Reshaping a minibinder against carbonic anhydrase

Target, carbonic anhydrase: MNLRPFEQIFPTVGERVFVDPAATVIGDVVLGDDVSVWPGTVIRGDVNFIRIGARTNIQDGTIIHVTHDGPYGKPGGFATIIGEDVTIGHGAIVHACVIEDACLIGMGSTVLDGAVVKKNGFVGAGAVIPPGKTVGSGELWLGNPARCVRRLSDKEIEQLYYSAQHYLRLKDRYLASA

Starting binder, 65 residues: MSSFSSSADFKNYLEAIKARRELRKKVNKLKDKKEKRAILNEFMKEFMKFLKEASDDDGLPWLRR

Predicted starting complex, target first:
Amino acid sequence: MNLRPFEQIFPTVGERVFVDPAATVIGDVVLGDDVSVWPGTVIRGDVNFIRIGARTNIQDGTIIHVTHDGPYGKPGGFATIIGEDVTIGHGAIVHACVIEDACLIGMGSTVLDGAVVKKNGFVGAGAVIPPGKTVGSGELWLGNPARCVRRLSDKEIEQLYYSAQHYLRLKDRYLASA
Amino acid sequence: MSSFSSSADFKNYLEAIKARRELRKKVNKLKDKKEKRAILNEFMKEFMKFLKEASDDDGLPWLRR
Repeated sequence: MNLRPFEQIFPTVGERVFVDPAATVIGDVVLGDDVSVWPGTVIRGDVNFIRIGARTNIQDGTIIHVTHDGPYGKPGGFATIIGEDVTIGHGAIVHACVIEDACLIGMGSTVLDGAVVKKNGFVGAGAVIPPGKTVGSGELWLGNPARCVRRLSDKEIEQLYYSAQHYLRLKDRYLASA
Repeated sequence: MSSFSSSADFKNYLEAIKARRELRKKVNKLKDKKEKRAILNEFMKEFMKFLKEASDDDGLPWLRR
């Protein structure tokens, strides 16, 4: 695992965590049990902290960063807090925001400072969630700037949990091969 | 459900962030990894509870226009 300190603070990782050798995790980062971090992902908790809940997967090439609490920071210049059972798709940018449990953050999407993605929120591929915006519980948002286009069906909500479980099983296969 | 005053909740959020950073400095001095995780997880339980109570269906009050 490529876990690097910032100012002598090392990431804290739970049980059965997978961090790919080509991924980078720096500083004040807490990874819950069964978290998986895939190749090329950078999680950098230097000027603030990052918390990632259990069974969340952070797919290839994603960047997770924070904003410092300095005198010129806008509301939302803060920690990044990600819940449990979240899927963060390939090449996403997750910056100084809150993502609640069992969300799907689509590949290539951007979630900006102070945004909140409520439980079961679905950010579509390539979407840009502007600073301070809220993706409501069970809502599908698309576009740049993203807008709510509809609510998810019960079946689609079940698929969000299935996505997290799929990556949970996949990372266990990676851990067994190590 | 009922939202609280947005200004007070924002100050509480900033204070919690500062408290978390100070907590990390203290925890960093501990040698037991399991103890470190437990302390940080306990803080996050309270912080997540606050965030849930401070946010409404329109998000975190201090972030509205």

The site is mostly loops, around strands carrying target Phe49, Arg51 and Ile81. The binder meets it with three helices. All structures here are predicted, and every effect on binding is computed from them rather than measured. Residues belong to the binder unless marked as the target's.

Round 1. Glu46, in helix 2, makes no steady target contact. How would you describe the impact of p.Glu46Ala on binding?

Prediction: Positive, most likely, and this becomes the current lead. Ala46 makes no steady contact either, but the binder shifts: Tyr13 hydrogen-bonds to the backbone of target Gly76, while helix 3 loses some packing. The benefit is presumably indirect.

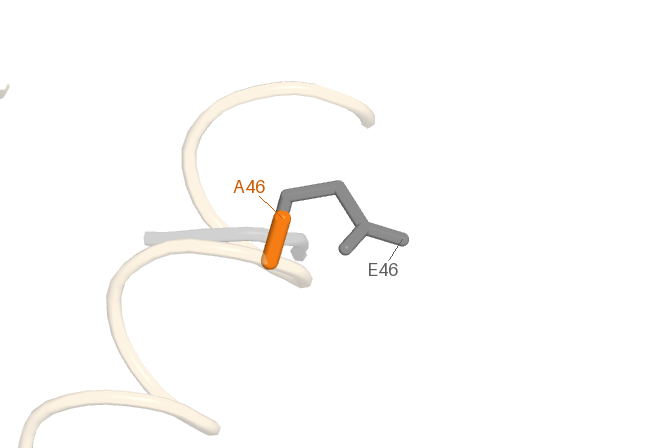
Substitution p.Glu46Ala, old side chain gray and new orange; target residues, blue in close-ups, are too distant to appear. Each close-up shows one of several predicted models, with close polar atoms joined by dashes; a bond that most other predictions lack is treated as absent in the text.

Round 2. Lys33, in helix 2, also lacks a steady partner. Is p.Lys33Asn good or bad for binding?

Prediction: Neither, so the current lead stays. Asn33 grazes target Thr12 and Val13, while a shift separates Tyr13 from target Gly76.

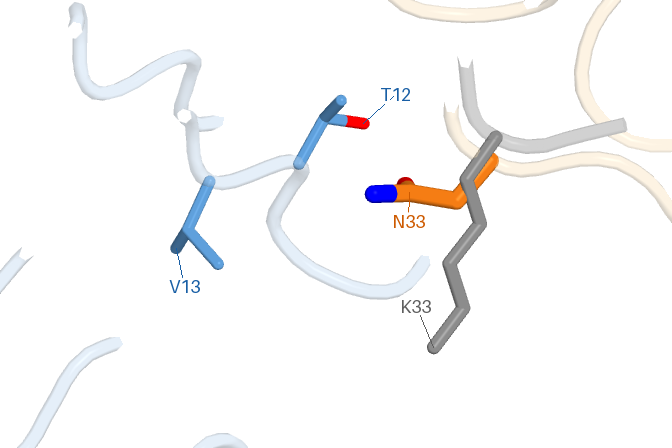
Substitution p.Lys33Asn beside target Thr12 and Val13.

Round 3. Loop residue Phe10 rests against target Pro75 and Phe78. In helix 2, Leu51 brushes target Ile81 and Val98, and Asp56 brushes target Lys118. Does p.Phe10Ile + p.Leu51Arg + p.Asp56Glu improve binding?

Prediction: No, it binds far worse and is dropped. No reliable complex emerges. Arginine's charge may suit that hydrophobic patch poorly, but no substitution is isolated.

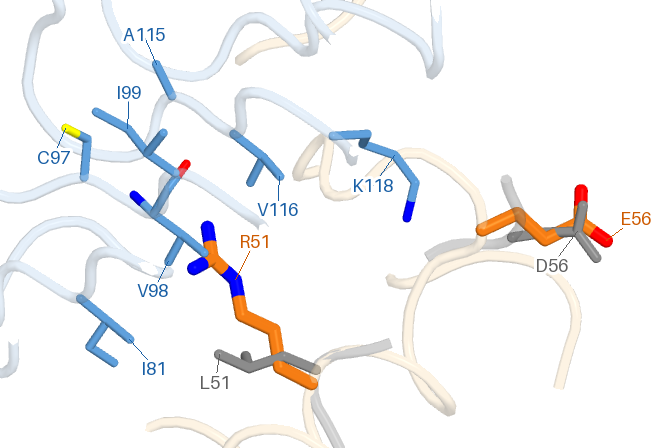
Substitutions p.Leu51Arg + p.Asp56Glu, overlaid on the earlier pose, near target Ile81, Val98 and Lys118.

Round 4. In helix 1, Leu14 meets target Phe78, Lys18 grazes target Asp69, and Arg20 salt-bridges to target Asp28 while lying against target Phe49. Up, down or flat: binding after p.Leu14Phe + p.Lys18Asn + p.Arg20Trp?

Prediction: Down, so the current lead stands. Phe14 meets target Pro75 and Gly76, and Asn18 loses contact. Trp20 lies against target Val30 and Phe49 but offers target Asp28 only a hydrogen bond. Extra packing may not repay the lost charge pair.

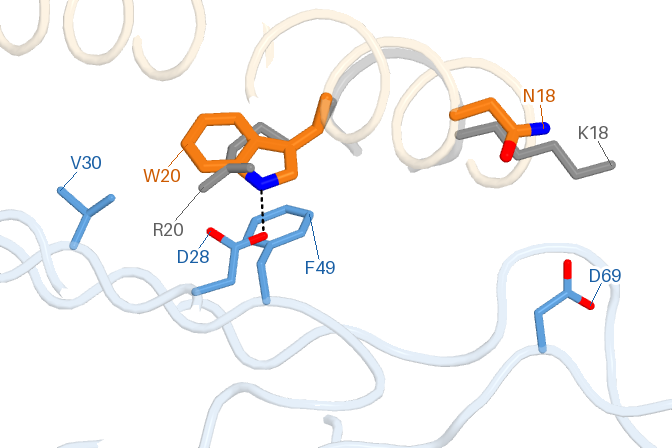
Substitutions p.Lys18Asn + p.Arg20Trp with target Asp28, Val30, Phe49 and Asp69.

Round 5. Loop residue Ser2 has no steady partner, Arg20 pairs with target Asp28, and Asp56 skims target Lys118. Is p.Ser2Thr + p.Arg20Asn + p.Asp56Asn better, worse or the same as the current lead?

Prediction: Far worse, and it is discarded. The binder cannot be placed confidently. Short, neutral Asn20 cannot make a salt bridge, which is one plausible cause.

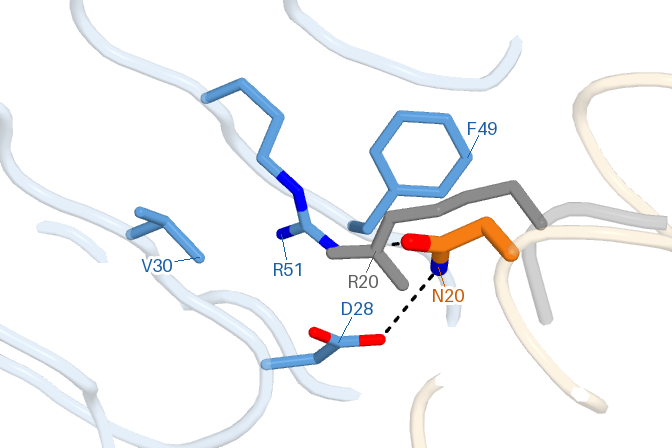
Substitution p.Arg20Asn with target Asp28, Val30, Phe49 and Arg51.

Round 6. Lys34, in helix 2, just reaches target Glu15. Does p.Lys34Leu reduce binding?

Prediction: Yes, sharply, so Lys34 stays. The bound arrangement becomes uncertain. Charge attraction may matter, but so faint a contact does not explain so large a loss.

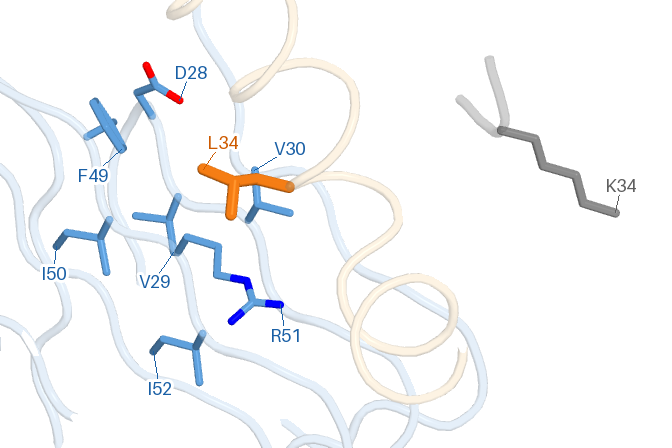
Substitution p.Lys34Leu, overlaid on the earlier pose, with target Asp28, Val30, Phe49 and Arg51.

Round 7. Arg37, in helix 2, lies on target Thr12 and Gly14, hydrogen-bonds to the backbone of target Val13 and salt-bridges to target Glu15. What impact does p.Arg37Phe have on binding?

Prediction: Strongly positive, most likely, making this the current lead. Phe37 covers target Thr12, Val13, Gly14, Val30 and Gly32. Small side chains and exposed glycine backbone probably suit a flat ring better than a flexible, charged chain. The binder also shifts, so Tyr13 and Arg21 hydrogen-bond to the backbones of target Ala79 and Gly76, respectively.

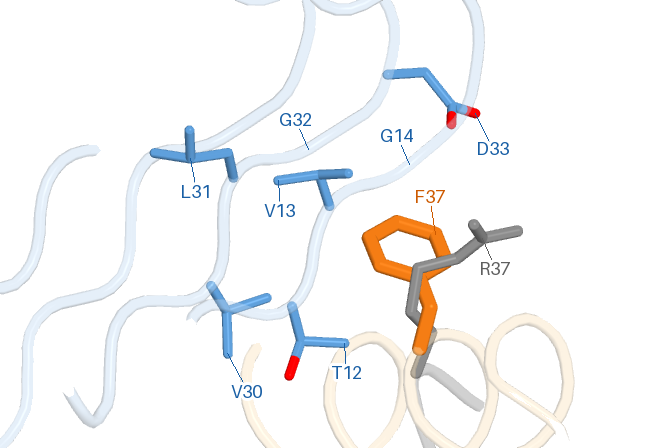
Substitution p.Arg37Phe among target Thr12, Val13, Gly14, Val30 and Gly32.

Round 8. Along helix 2, Met44 contacts target Phe49, Arg51 and Ile81, and Leu51 contacts target Ile81 and Val98. Ser55 meets target Val116 and hydrogen-bonds to target Lys118. Good or bad for binding: p.Met44Leu + p.Leu51Phe + p.Ser55Thr?

Prediction: Bad, and none is kept. Leu44 loses target Phe49, Phe51 trades target Ile81 for Val116, and Thr55 loses the hydrogen bond. Similar chemistry seems insufficient when shape changes, though any of the three could be responsible.

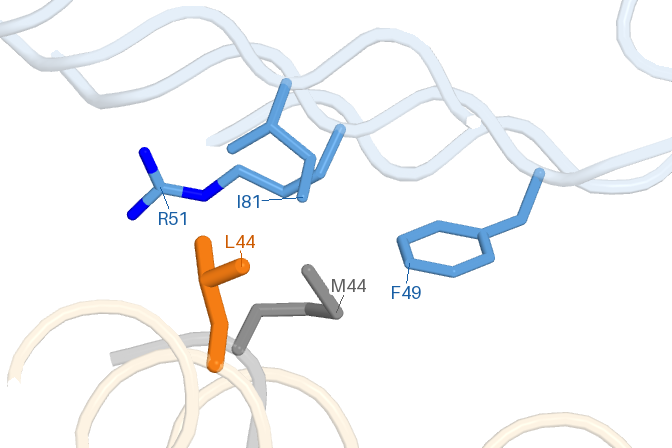
Substitution p.Met44Leu with target Phe49, Arg51 and Ile81.

Round 9. With Phe37 in place, Lys33 still has no steady contact. Does p.Lys33Asn now improve binding?

Prediction: No, binding stays about the same, and Lys33 remains. Asn33 hydrogen-bonds to the backbone of target Val13, but Arg21 loses its bonds to target Asp69 and Gly76, perhaps cancelling the gain.

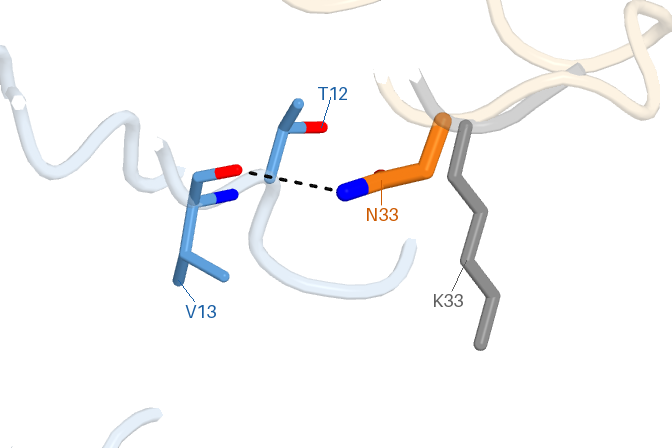
Substitution p.Lys33Asn near target Thr12 and Val13.

Round 10. Asp58, ending helix 2, lightly touches target Gly132 and Thr134. Is binding up, down or flat after p.Asp58Asn?

Prediction: Flat, leaving the current lead unchanged. Asn58 has no steady contact, and the charge here appears dispensable.

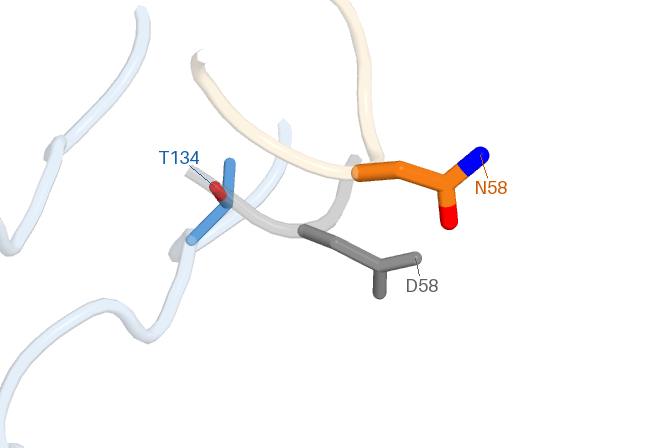
Substitution p.Asp58Asn near target Thr134.

Round 11. Tyr13, in helix 1, leans on target Phe78 and hydrogen-bonds to the backbone of target Ala79. Does p.Tyr13Phe bind better, worse or the same as the current lead?

Prediction: Worse, so tyrosine stays. Phe13 contacts target Gly76 and Phe78 but loses the backbone bond. Only a hydroxyl is removed, suggesting that this bond matters.

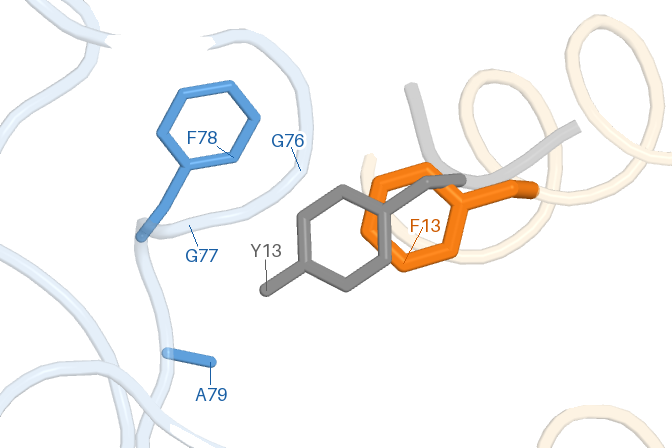
Substitution p.Tyr13Phe beside target Gly76 through Ala79.

Round 12. In helix 1, Arg24 lies against target Ile9, hydrogen-bonds to target Thr12 and salt-bridges to target Asp28, while Asn28 grazes target Gln8 and Ile9. Leu63, in helix 3, meets target Phe78. Does p.Arg24Gln + p.Asn28Met + p.Leu63Phe reduce binding?

Prediction: Yes, and the set is dropped. Met28 settles against target Gln8 and Ile9, and Phe63 adds target Asp113, Gly114 and Gly132. Gln24, however, loses target Thr12 and replaces the salt bridge with a hydrogen bond, which may outweigh the added packing.

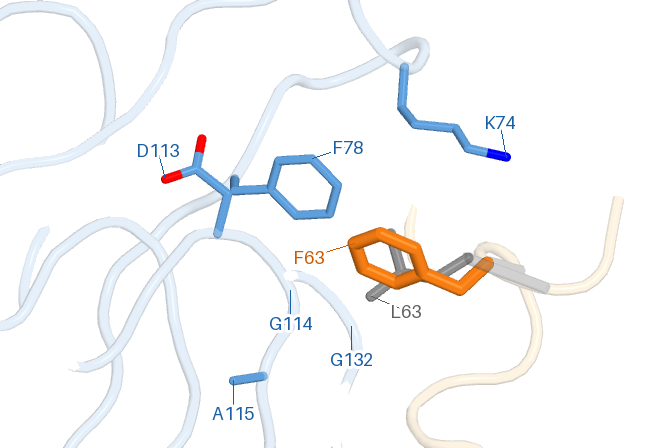
Substitution p.Leu63Phe with target Phe78, Asp113, Gly114 and Gly132.

Round 13. Asn28 skims target Gln8 and Ile9. In helix 2, Asn41 brushes target Arg51, and the backbone of Asp56 hydrogen-bonds to target Thr134. How would you describe the effect of p.Asn28Arg + p.Asn41Lys + p.Asp56Glu?

Prediction: Strongly negative, most likely, so the current lead stands. No dependable pose is available to explain it, though Lys41 might repel target Arg51.

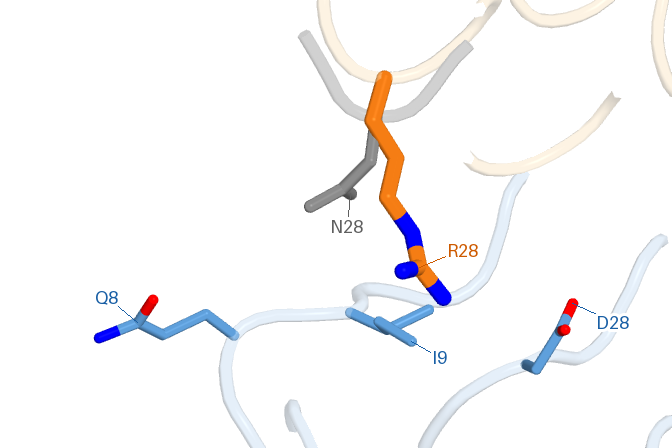
Substitution p.Asn28Arg, overlaid on the earlier pose, near target Gln8, Ile9 and Asp28.

Round 14. Arg20 pairs with target Asp28, Leu40 in helix 2 covers target Thr12 and Val30, and Met44 spans target Phe49, Arg51 and Ile81. Good or bad for binding: p.Arg20Met + p.Leu40Asn + p.Met44Leu?

Prediction: Very bad, and nothing carries forward. The binder finds no convincing placement, possibly because it gives up a salt bridge and hydrophobic packing together.

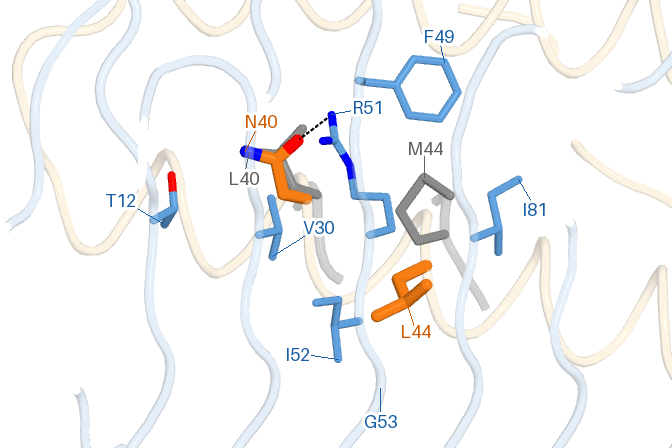
Substitutions p.Leu40Asn + p.Met44Leu with target Thr12, Val30, Phe49 and Ile81.

Round 15. The backbone of Asp57, in helix 2, hydrogen-bonds to target Thr134. In helix 3, Leu60 meets target Val116 and Arg64 has no steady partner. Does p.Asp57Lys + p.Leu60Ala + p.Arg64Asn improve binding?

Prediction: Yes, binding goes up, and all three are kept. Lys57 loses contact and Asn64 grazes target Lys74 and Phe78. Ala60 nestles against target Val116, Gly132, Lys133 and Thr134, its backbone hydrogen-bonding to the last, while the backbone of Leu63 bonds to target Lys74. Smaller alanine may let helix 3 sit closer, but the credit belongs to the set.

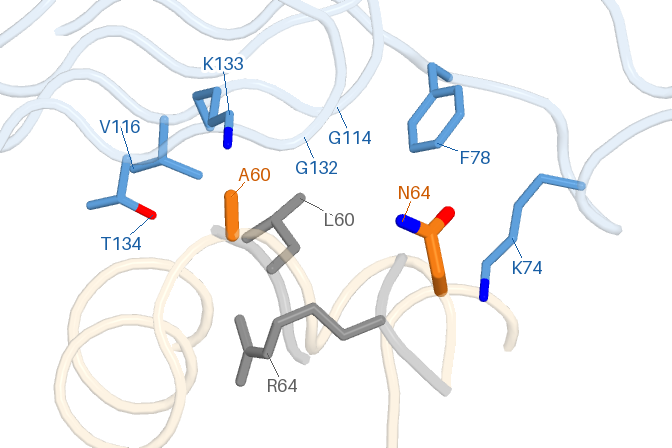
Substitutions p.Leu60Ala + p.Arg64Asn with target Lys74, Phe78, Val116 and Thr134.

The best design overall carries p.Arg37Phe + p.Glu46Ala + p.Asp57Lys + p.Leu60Ala + p.Arg64Asn and is predicted to bind far better than the start.

Its sequence: MSSFSSSADFKNYLEAIKARRELRKKVNKLKDKKEKFAILNEFMKAFMKFLKEASDKDGAPWLNR

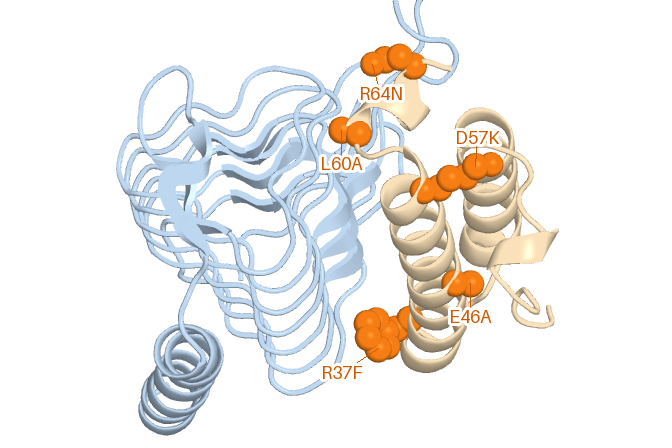
The whole final complex, target pale blue and binder pale orange, with substituted side chains as orange spheres.

What does this target want? The predictions favor phenylalanine at binder position 37, over the patch around target Gly14 and Val30, and tyrosine at 13, bonding to the backbone of target Ala79. They also prefer lysine to leucine at 34 and alanine to glutamate at 46, for unclear reasons. Single substitutions support all four.

Grouped substitutions suggest keeping Arg20 and Arg24 opposite target Asp28, hydrophobic Leu40, Met44 and Leu51 along target Val30, Phe49 and Ile81, Ser55 beside target Lys118, and small Ala60 together with Lys57 and Asn64. Asparagine at 33 or 58 changes little. The predictions favor designs that avoid neutralizing those arginines, removing the Tyr13 hydroxyl, or putting polar side chains on the hydrophobic face of helix 2.